A tryptophan, one helical turn from a histidine, is the landmark of this site, which also takes in tyrosines and acidic loops. The target is a ClbS/DfsB family four-helix bundle protein from an Anaerolineae bacterium, and the binder is a 71-residue helical miniprotein. All structures here are modelled, and every gain, loss or tie is a computational estimate, not a measurement.

Target: MENEILPGNTADLLERIERSWDELWATIDGPTEEQLQRPDAGGWSVKDNLAHVTAWERYMLLHYLQGLPAGEAMGIGDPDEYTDYNEINAALFNKNRARSLADVTESARAVHRQVVDYLASVPFETLMQQMYDDDPEKRPVLVWVAGNTYEHYEEHLDMIRVLVGETD

Starting binder: QELSEKELFEIMVREVAEEGGIDLDEKQVELYAKKLRKMIMGSPNSSNFDPDDPETREYAIRALRKMKKNE

Predicted structure:
Amino acid sequence: MENEILPGNTADLLERIERSWDELWATIDGPTEEQLQRPDAGGWSVKDNLAHVTAWERYMLLHYLQGLPAGEAMGIGDPDEYTDYNEINAALFNKNRARSLADVTESARAVHRQVVDYLASVPFETLMQQMYDDDPEKRPVLVWVAGNTYEHYEEHLDMIRVLVGETD
Amino acid sequence: QELSEKELFEIMVREVAEEGGIDLDEKQVELYAKKLRKMIMGSPNSSNFDPDDPETREYAIRALRKMKKNE
């Protein structure tokens, strides 16, 4: 785990979130609808990556920030009851794969807007509260906010760039 | 025969508890492994769990001591 500098205030947090989000959408804007739905050798398309990012962003908002029970927030049952995190991601993939590109892109934008609006509405000090009492590093909620927004967008942006290819 | 992530965490908890001198019964192993997994794997980018990583094992010992203290 690299030592990352966390945002110091709401404006810094939102700037990082919007910058990485805008970069993601700039990458998705060029390819055709067929290209956005074409899976790689691992079976994931750009659409699948977007749905995956959206599901975790929504889960972070509803469960971590707003207190909805984990199973309801994830929509595939409680993530902590799965024996392997790959099973969670596979279940999300299978649930979302049948959705149209239009539905996936519309929900991605709507969920993102909800996240940004919520983060803008709460005191930054709320995000600085310790996430887990048992964490010896006393990491704040903000670590999970960063991990489920701009850090997650950045990681999937790398995968999406490979999918769309420099030549296509 | 491949072990699940849940089983790997439970095995790691037993091992580091012994290393750290922390007395746990089997119910505590299951509970603490579940809590530890949530704290370590709760980011969507945390799928690369290695139970033999020294930093992970050091974190686990510290977390178990804290969990035991907080009971």

At the start, the binder's P44 lies against that tryptophan, target W56, and against N148 and H152. Binder helices 1 and 2 meet the target stretch from D80 to Y85, while helices 2 and 3 meet the target loop from Y132 to R139. Mutations are always in the binder. Each variant is compared with the baseline, the best design so far.

## Variant 1

K6->R/R62->Y/K66->M is predicted to bind much more weakly than the start. Binder R6 adds a hydrogen bond to the target's E81 backbone, and Y62 keeps the contact with target P136. M66 loses lysine's hydrogen bond to the target's D135 backbone. Removing two positive charges beside this acidic loop may be costly, though no mutation is isolated.

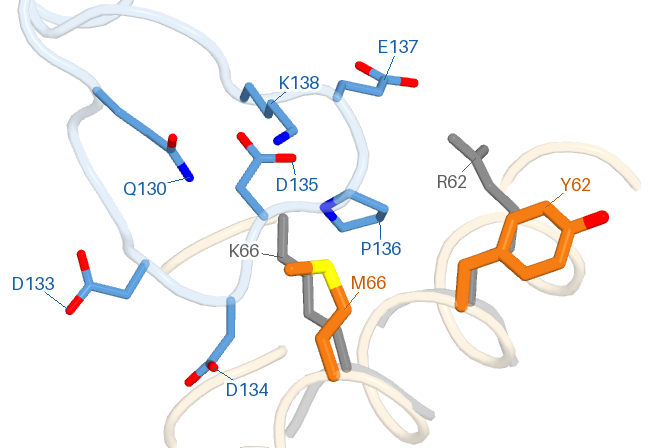
K66->M and R62->Y near target D134, D135 and P136, with old side chains gray, new ones orange and target residues blue. Each close-up shows one of several predicted models, with close polar atoms joined by dashes; the text counts only contacts that most of the models share.

## Variant 2

R37->K/G42->W/K66->R scores far below the baseline. The variant cannot be placed reliably, so its contacts are unknown. In the baseline, binder R37 hydrogen-bonds to the target's Y82 backbone and lies against Y85. Lysine lacks arginine's flat, branched tip, and tryptophan may not suit a loop position that held glycine.

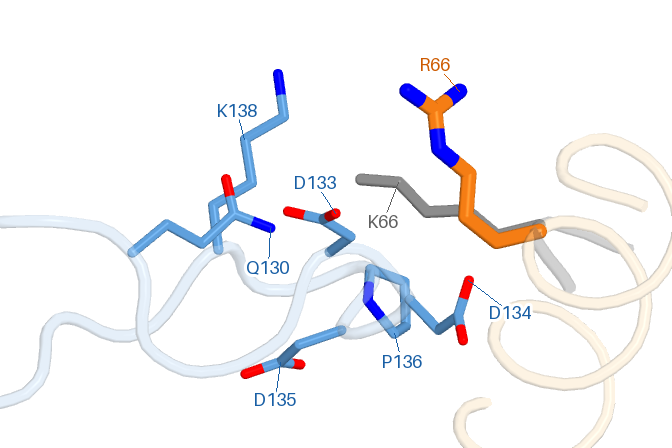
K66->R near target D133 to P136, with the variant overlaid on the earlier pose.

## Variant 3

With S4->N/K38->F/M67->F, predicted affinity decreases sharply, and no dependable binding mode emerges. Phenylalanine cannot reproduce the salt bridge from binder K38 to target D80, and at position 67 it replaces a flexible methionine beside target D134. Either change could contribute.

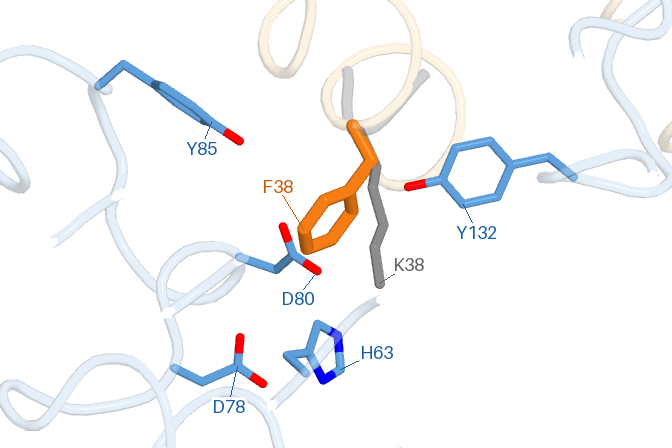
K38->F near target D80, Y85 and Y132, with the variant overlaid on the earlier pose.

## Variant 4

E5->D/K38->R/N70->S scores about level with the baseline and is not kept. Binder R38 preserves the salt bridge to target D80 and the contact with Y132. D5 adds backbone hydrogen bonds but still puts a negative charge beside target D84, while S70 gives up the hydrogen bond to target D134. These changes may be individually minor, or they may cancel.

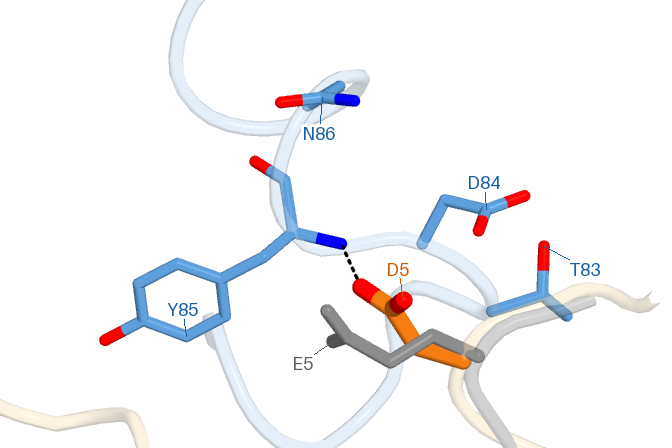
E5->D beside target T83, D84 and Y85.

## Variant 5

R37->H/G42->Y/M67->I is strongly disfavored by the calculation, and its position on the target is uncertain. Histidine is probably too short to reach the target's Y82 backbone as binder R37 does. An aromatic ring also replaces binder G42, whose backbone hydrogen-bonds to target Y64 in the baseline.

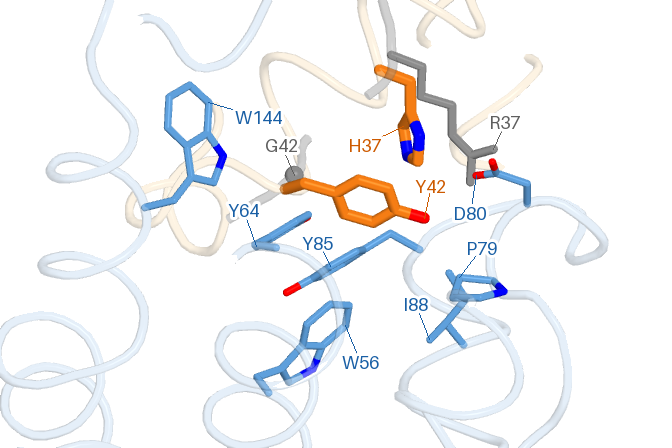
G42->Y and R37->H among target W56, Y64, D80 and Y85.

## Variant 6

For E5->D/K6->R/Y59->R, predicted affinity decreases steeply. Binder R59 forms a salt bridge with target E137, but the tyrosine's hydrogen bonds to target D135 and R139 vanish, as does its contact with P136. The new charge pair seems a poor trade for a ring that spans this loop. K6->R, shared with variant 1, may also contribute.

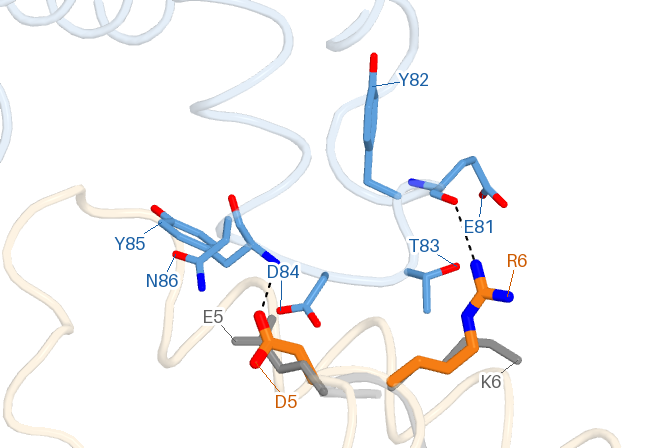
E5->D and K6->R along target E81 to N86.

## Variant 7

K38->R/N45->D/K66->A is predicted to bind more tightly and becomes the baseline. Binder N45 hydrogen-bonded to target E155, whereas D45 bonds to target H52, H152 and H156. A carboxylate is a good acceptor for histidine donors, which may outweigh the nearby negative charge of E155.

Binder R38 keeps the salt bridge to target D80, and A66 still touches target D134 but loses the hydrogen bond to the D135 backbone. Since K38->R was part of a neutral variant, D45 is a plausible source of the gain, though it is not tested alone.

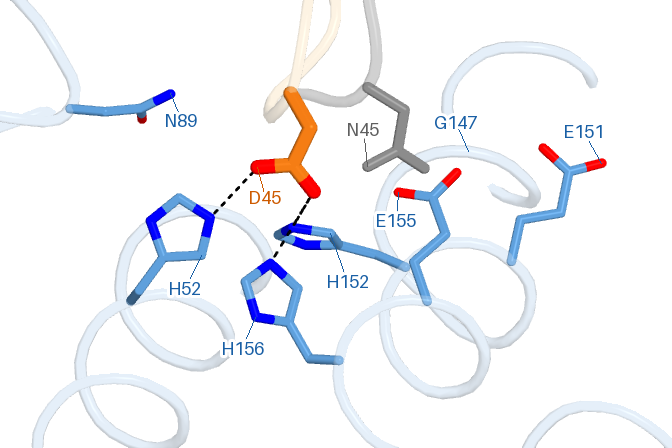
N45->D among target H52, H152, E155 and H156.

## Variant 8

R38->K/S43->P/P44->S scores below the new baseline. Binder P43 gains contact with target V143 and W144, and K38 still pairs with target D80. However, S44 gives up proline's contacts with target W56, N148 and H152, and binder D45 loses its bond to target H156. Serine probably supplies neither the nonpolar surface nor the stiffness of proline.

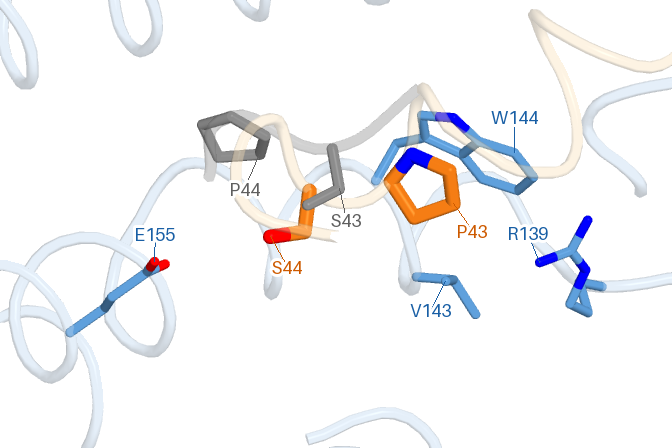
P44->S and S43->P near target V143, W144 and E155, with the old binder overlaid on the new pose.

## Variant 9

The calculation heavily disfavors K34->E/M41->L/D45->N and finds no trustworthy pose. Binder E34 would bring a negative charge near target D80, and L41 puts a branched side chain where methionine met target Y85. Returning to N45 also removes the carboxylate facing the target's histidines.

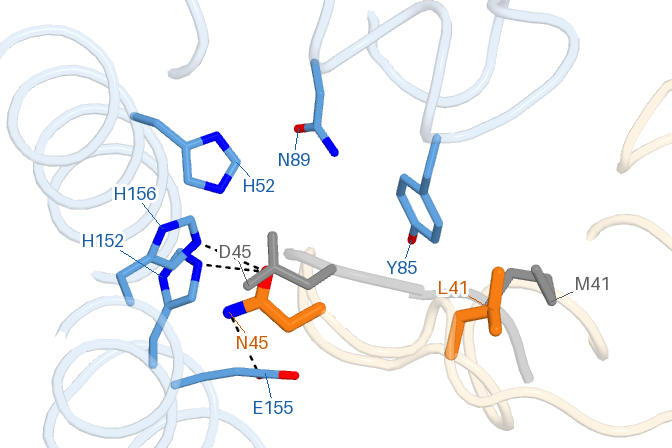
D45->N and M41->L near target H52, Y85, H152 and H156.

## Variant 10

S4->Y/K6->N/D45->Q is predicted to bind far more weakly. Binder Y4 now rests against target T83, and N6 keeps lysine's contacts there. Q45 still hydrogen-bonds to target H152 and H156 but loses H52. Although the repulsion with target E155 is gone, a neutral amide may suit these histidines less well than aspartate, consistent with variants 7 and 9.

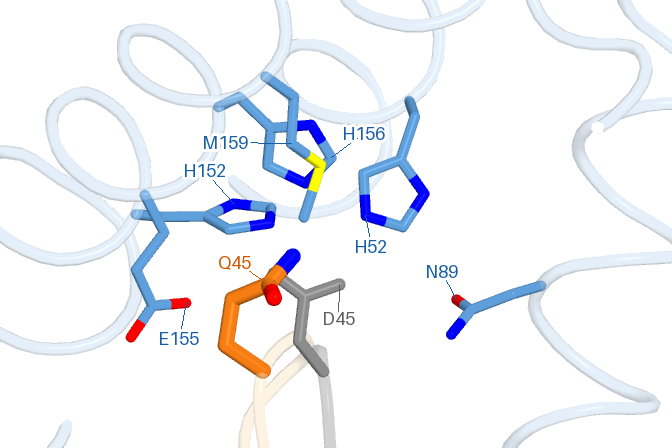
D45->Q among target H52, H152, E155 and H156.

## Variant 11

R37->D/M41->K/P44->L brings a large decrease in predicted affinity. Binder D37 loses the hydrogen bond to the target's Y82 backbone and only grazes Y85, while K41 stays against that tyrosine. L44 keeps target W56 but trades N148 and H152 for the target's Y59, Y64 and Y85. This added nonpolar contact is not enough to rescue the combination.

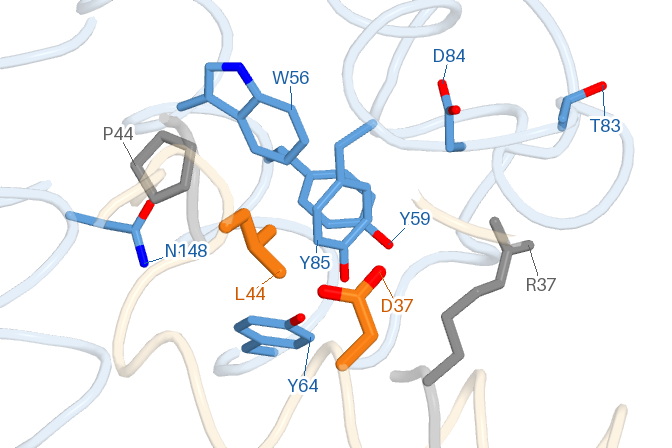
P44->L and R37->D near the target's W56, Y59, Y64 and Y85.

## Variant 12

E5->Q/M41->S/M67->F falls well below the baseline in score. Binder Q5 removes the repulsion with target D84 but loses the hydrogen bonds at this position. S41 bonds through its backbone to target W144 and no longer covers Y85, and binder R37 loses its hold on the target's Y82 backbone. F67 still touches target D134. A looser grip around Y85 may explain the drop.

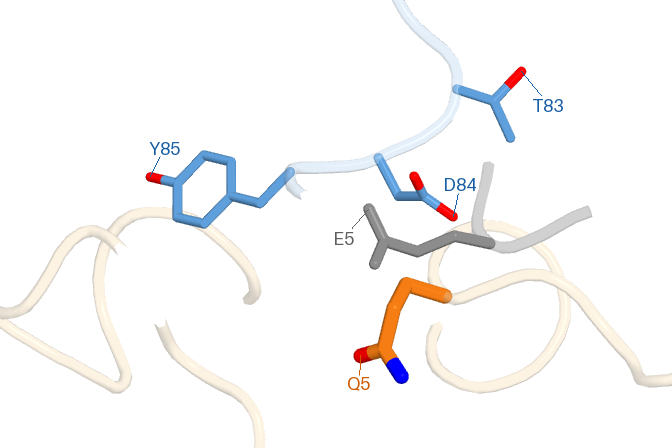
E5->Q beside target T83, D84 and Y85.

## Variant 13

G42->L/P44->H/A63->K is predicted to bind much more weakly, with no well-defined placement. Glycine allows unusual backbone angles and proline restricts them, so replacing both could reshape the binder loop facing target W56. K63 also puts a long side chain where a small alanine met target P136.

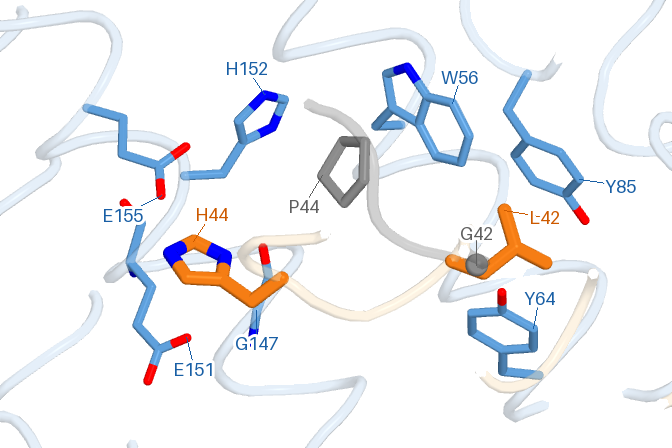
P44->H and G42->L near target W56, Y64 and H152, with the variant overlaid on the earlier pose.

## Variant 14

Predicted affinity decreases greatly with R37->Q/P44->A/Y59->I, and the modelled complex is too uncertain to read contacts from. Each mutation shrinks a binder side chain that engaged the target: R37 at Y85, P44 at W56 and Y59 at P136. Isoleucine also lacks the hydroxyl available for bonding to target D135 and R139.

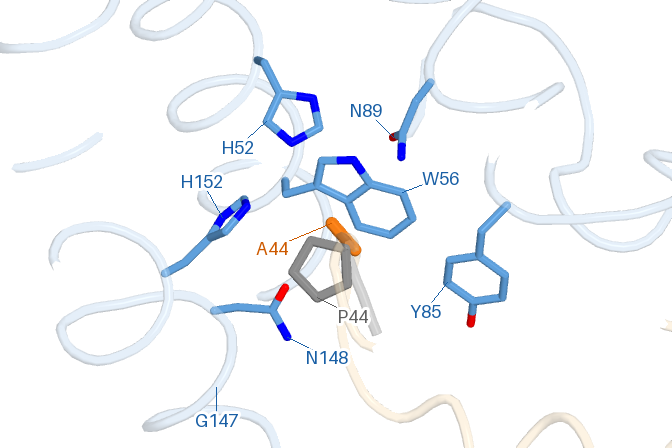
P44->A near target W56, N148 and H152.

## Variant 15

G42->Y/M67->L/N70->H scores far below the baseline. The binder adopts a different pose, with Y42 against target W44, H52, E155, H156 and M159. Binder L67 and H70 leave target D134 for D158 and R161, respectively. The tyrosine's new contacts therefore come with the loss of the original arrangement.

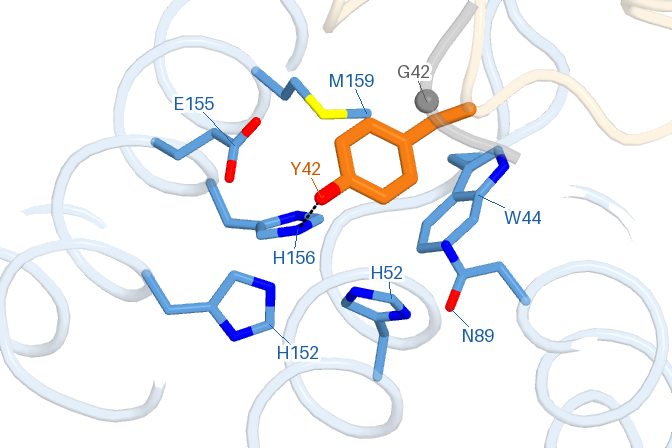
G42->Y among target W44, H52, E155 and H156, with the old binder overlaid on the new pose.

## Variant 16

R37->K/G42->P/M67->F is disfavored by a wide margin in the calculation. The pose shifts, and binder P42 meets target W56, N148 and H152, the patch that P44 occupies in the baseline. K37 has no stable partner, and F67 moves from target D134 to D158. A proline on that patch appears insufficient when other contacts slip.

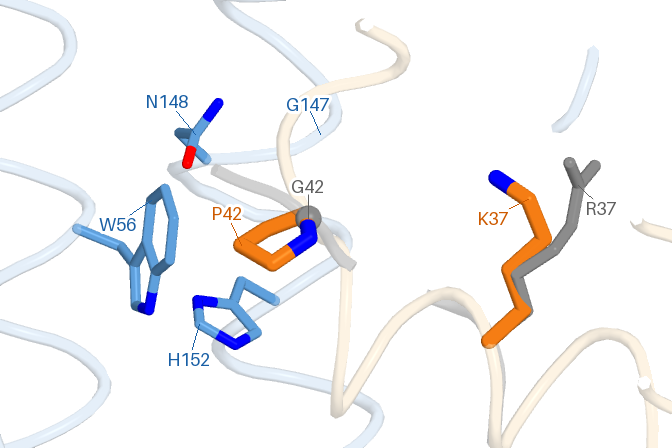
G42->P and R37->K, shown with target W56, N148 and H152 and the old binder overlaid on the new pose.

## Variant 17

With E5->Q/S43->P/S46->P, predicted affinity increases, and this variant becomes the baseline. Binder Q5 replaces the repulsion with target D84 by a hydrogen bond and keeps the bond to the Y85 backbone. The serines had only brushed the target, whereas P43 lies against target W56 and Y85, and P46 against Y85. The prolines plausibly add nonpolar surface and stiffen the loop.

The gain comes despite losing the salt bridge from binder R38 to target D80 and the bond from binder G42 to target W144. Both E5->Q and S43->P appeared in lower-scoring variants, so the credit belongs to the combination.

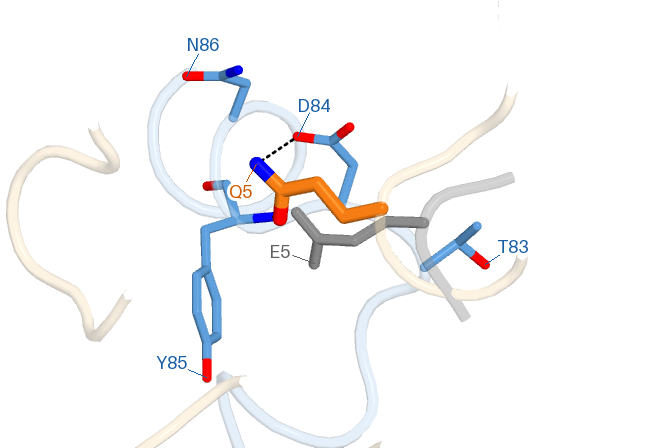
E5->Q beside target D84, Y85 and N86.

## Variant 18

S4->N/R38->K/P44->S is predicted to bind more weakly. Binder N4 remains peripheral, and K38 restores the salt bridge to target D80. S44 makes no lasting contact, leaving proline's place on target W56 and H152. Variant 8 shares both R38->K and P44->S. Because lysine keeps the pairing with D80 in both, losing the proline is the likelier cause.

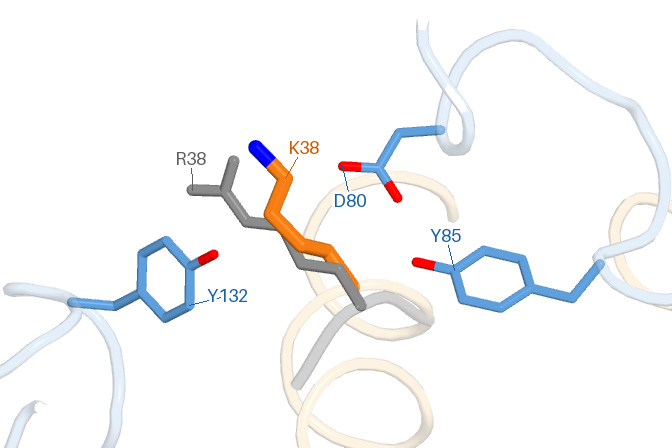
R38->K near target D80, Y85 and Y132.

## What this target wants

The best design is variant 17, which carries E5->Q/K38->R/S43->P/N45->D/S46->P/K66->A relative to the start. It scores above the start, and its interface is predicted with confidence.

Final binder: QELSQKELFEIMVREVAEEGGIDLDEKQVELYAKKLRRMIMGPPDPSNFDPDDPETREYAIRALRAMKKNE

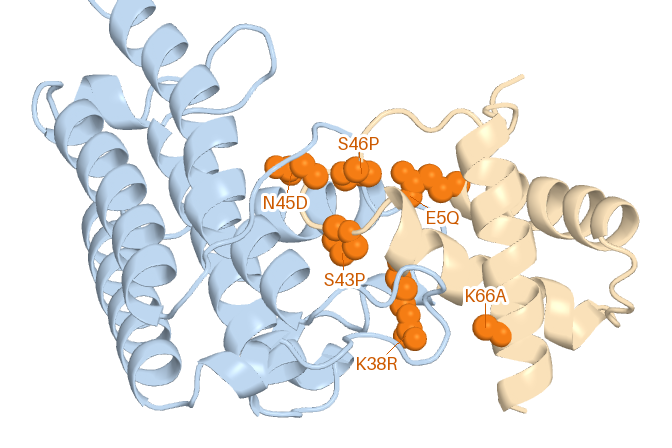
The whole final complex, with the target pale blue, the binder pale orange and side chains that differ from the start as orange spheres.

The predictions favor a compact, proline-rich binder loop at positions 42 to 46. P43, P44 and P46 together cover target W56, Y85 and H152, while D45 offers a short carboxylate to target H52, H152 and H156. Every variant replacing G42, P44 or D45 scores lower, although mutations always come in groups and individual roles remain inferences.

Near target D80 to Y85, the calculation favors a neutral amide at binder position 5, arginine at 37 for backbone hydrogen bonds, and methionine at 41 against Y85. Position 38 appears to accept either lysine or arginine. Along the target loop from Y132 to R139, the favored design keeps binder M39 and M67 against D134, a small A63 against P136, and Y59 bonding to D135 and R139.

The predictions argue against bulky residues or proline at binder position 42, neutral amides at 45, and giving up R37, P44 or Y59, even when the replacement offers a new salt bridge or more nonpolar contact.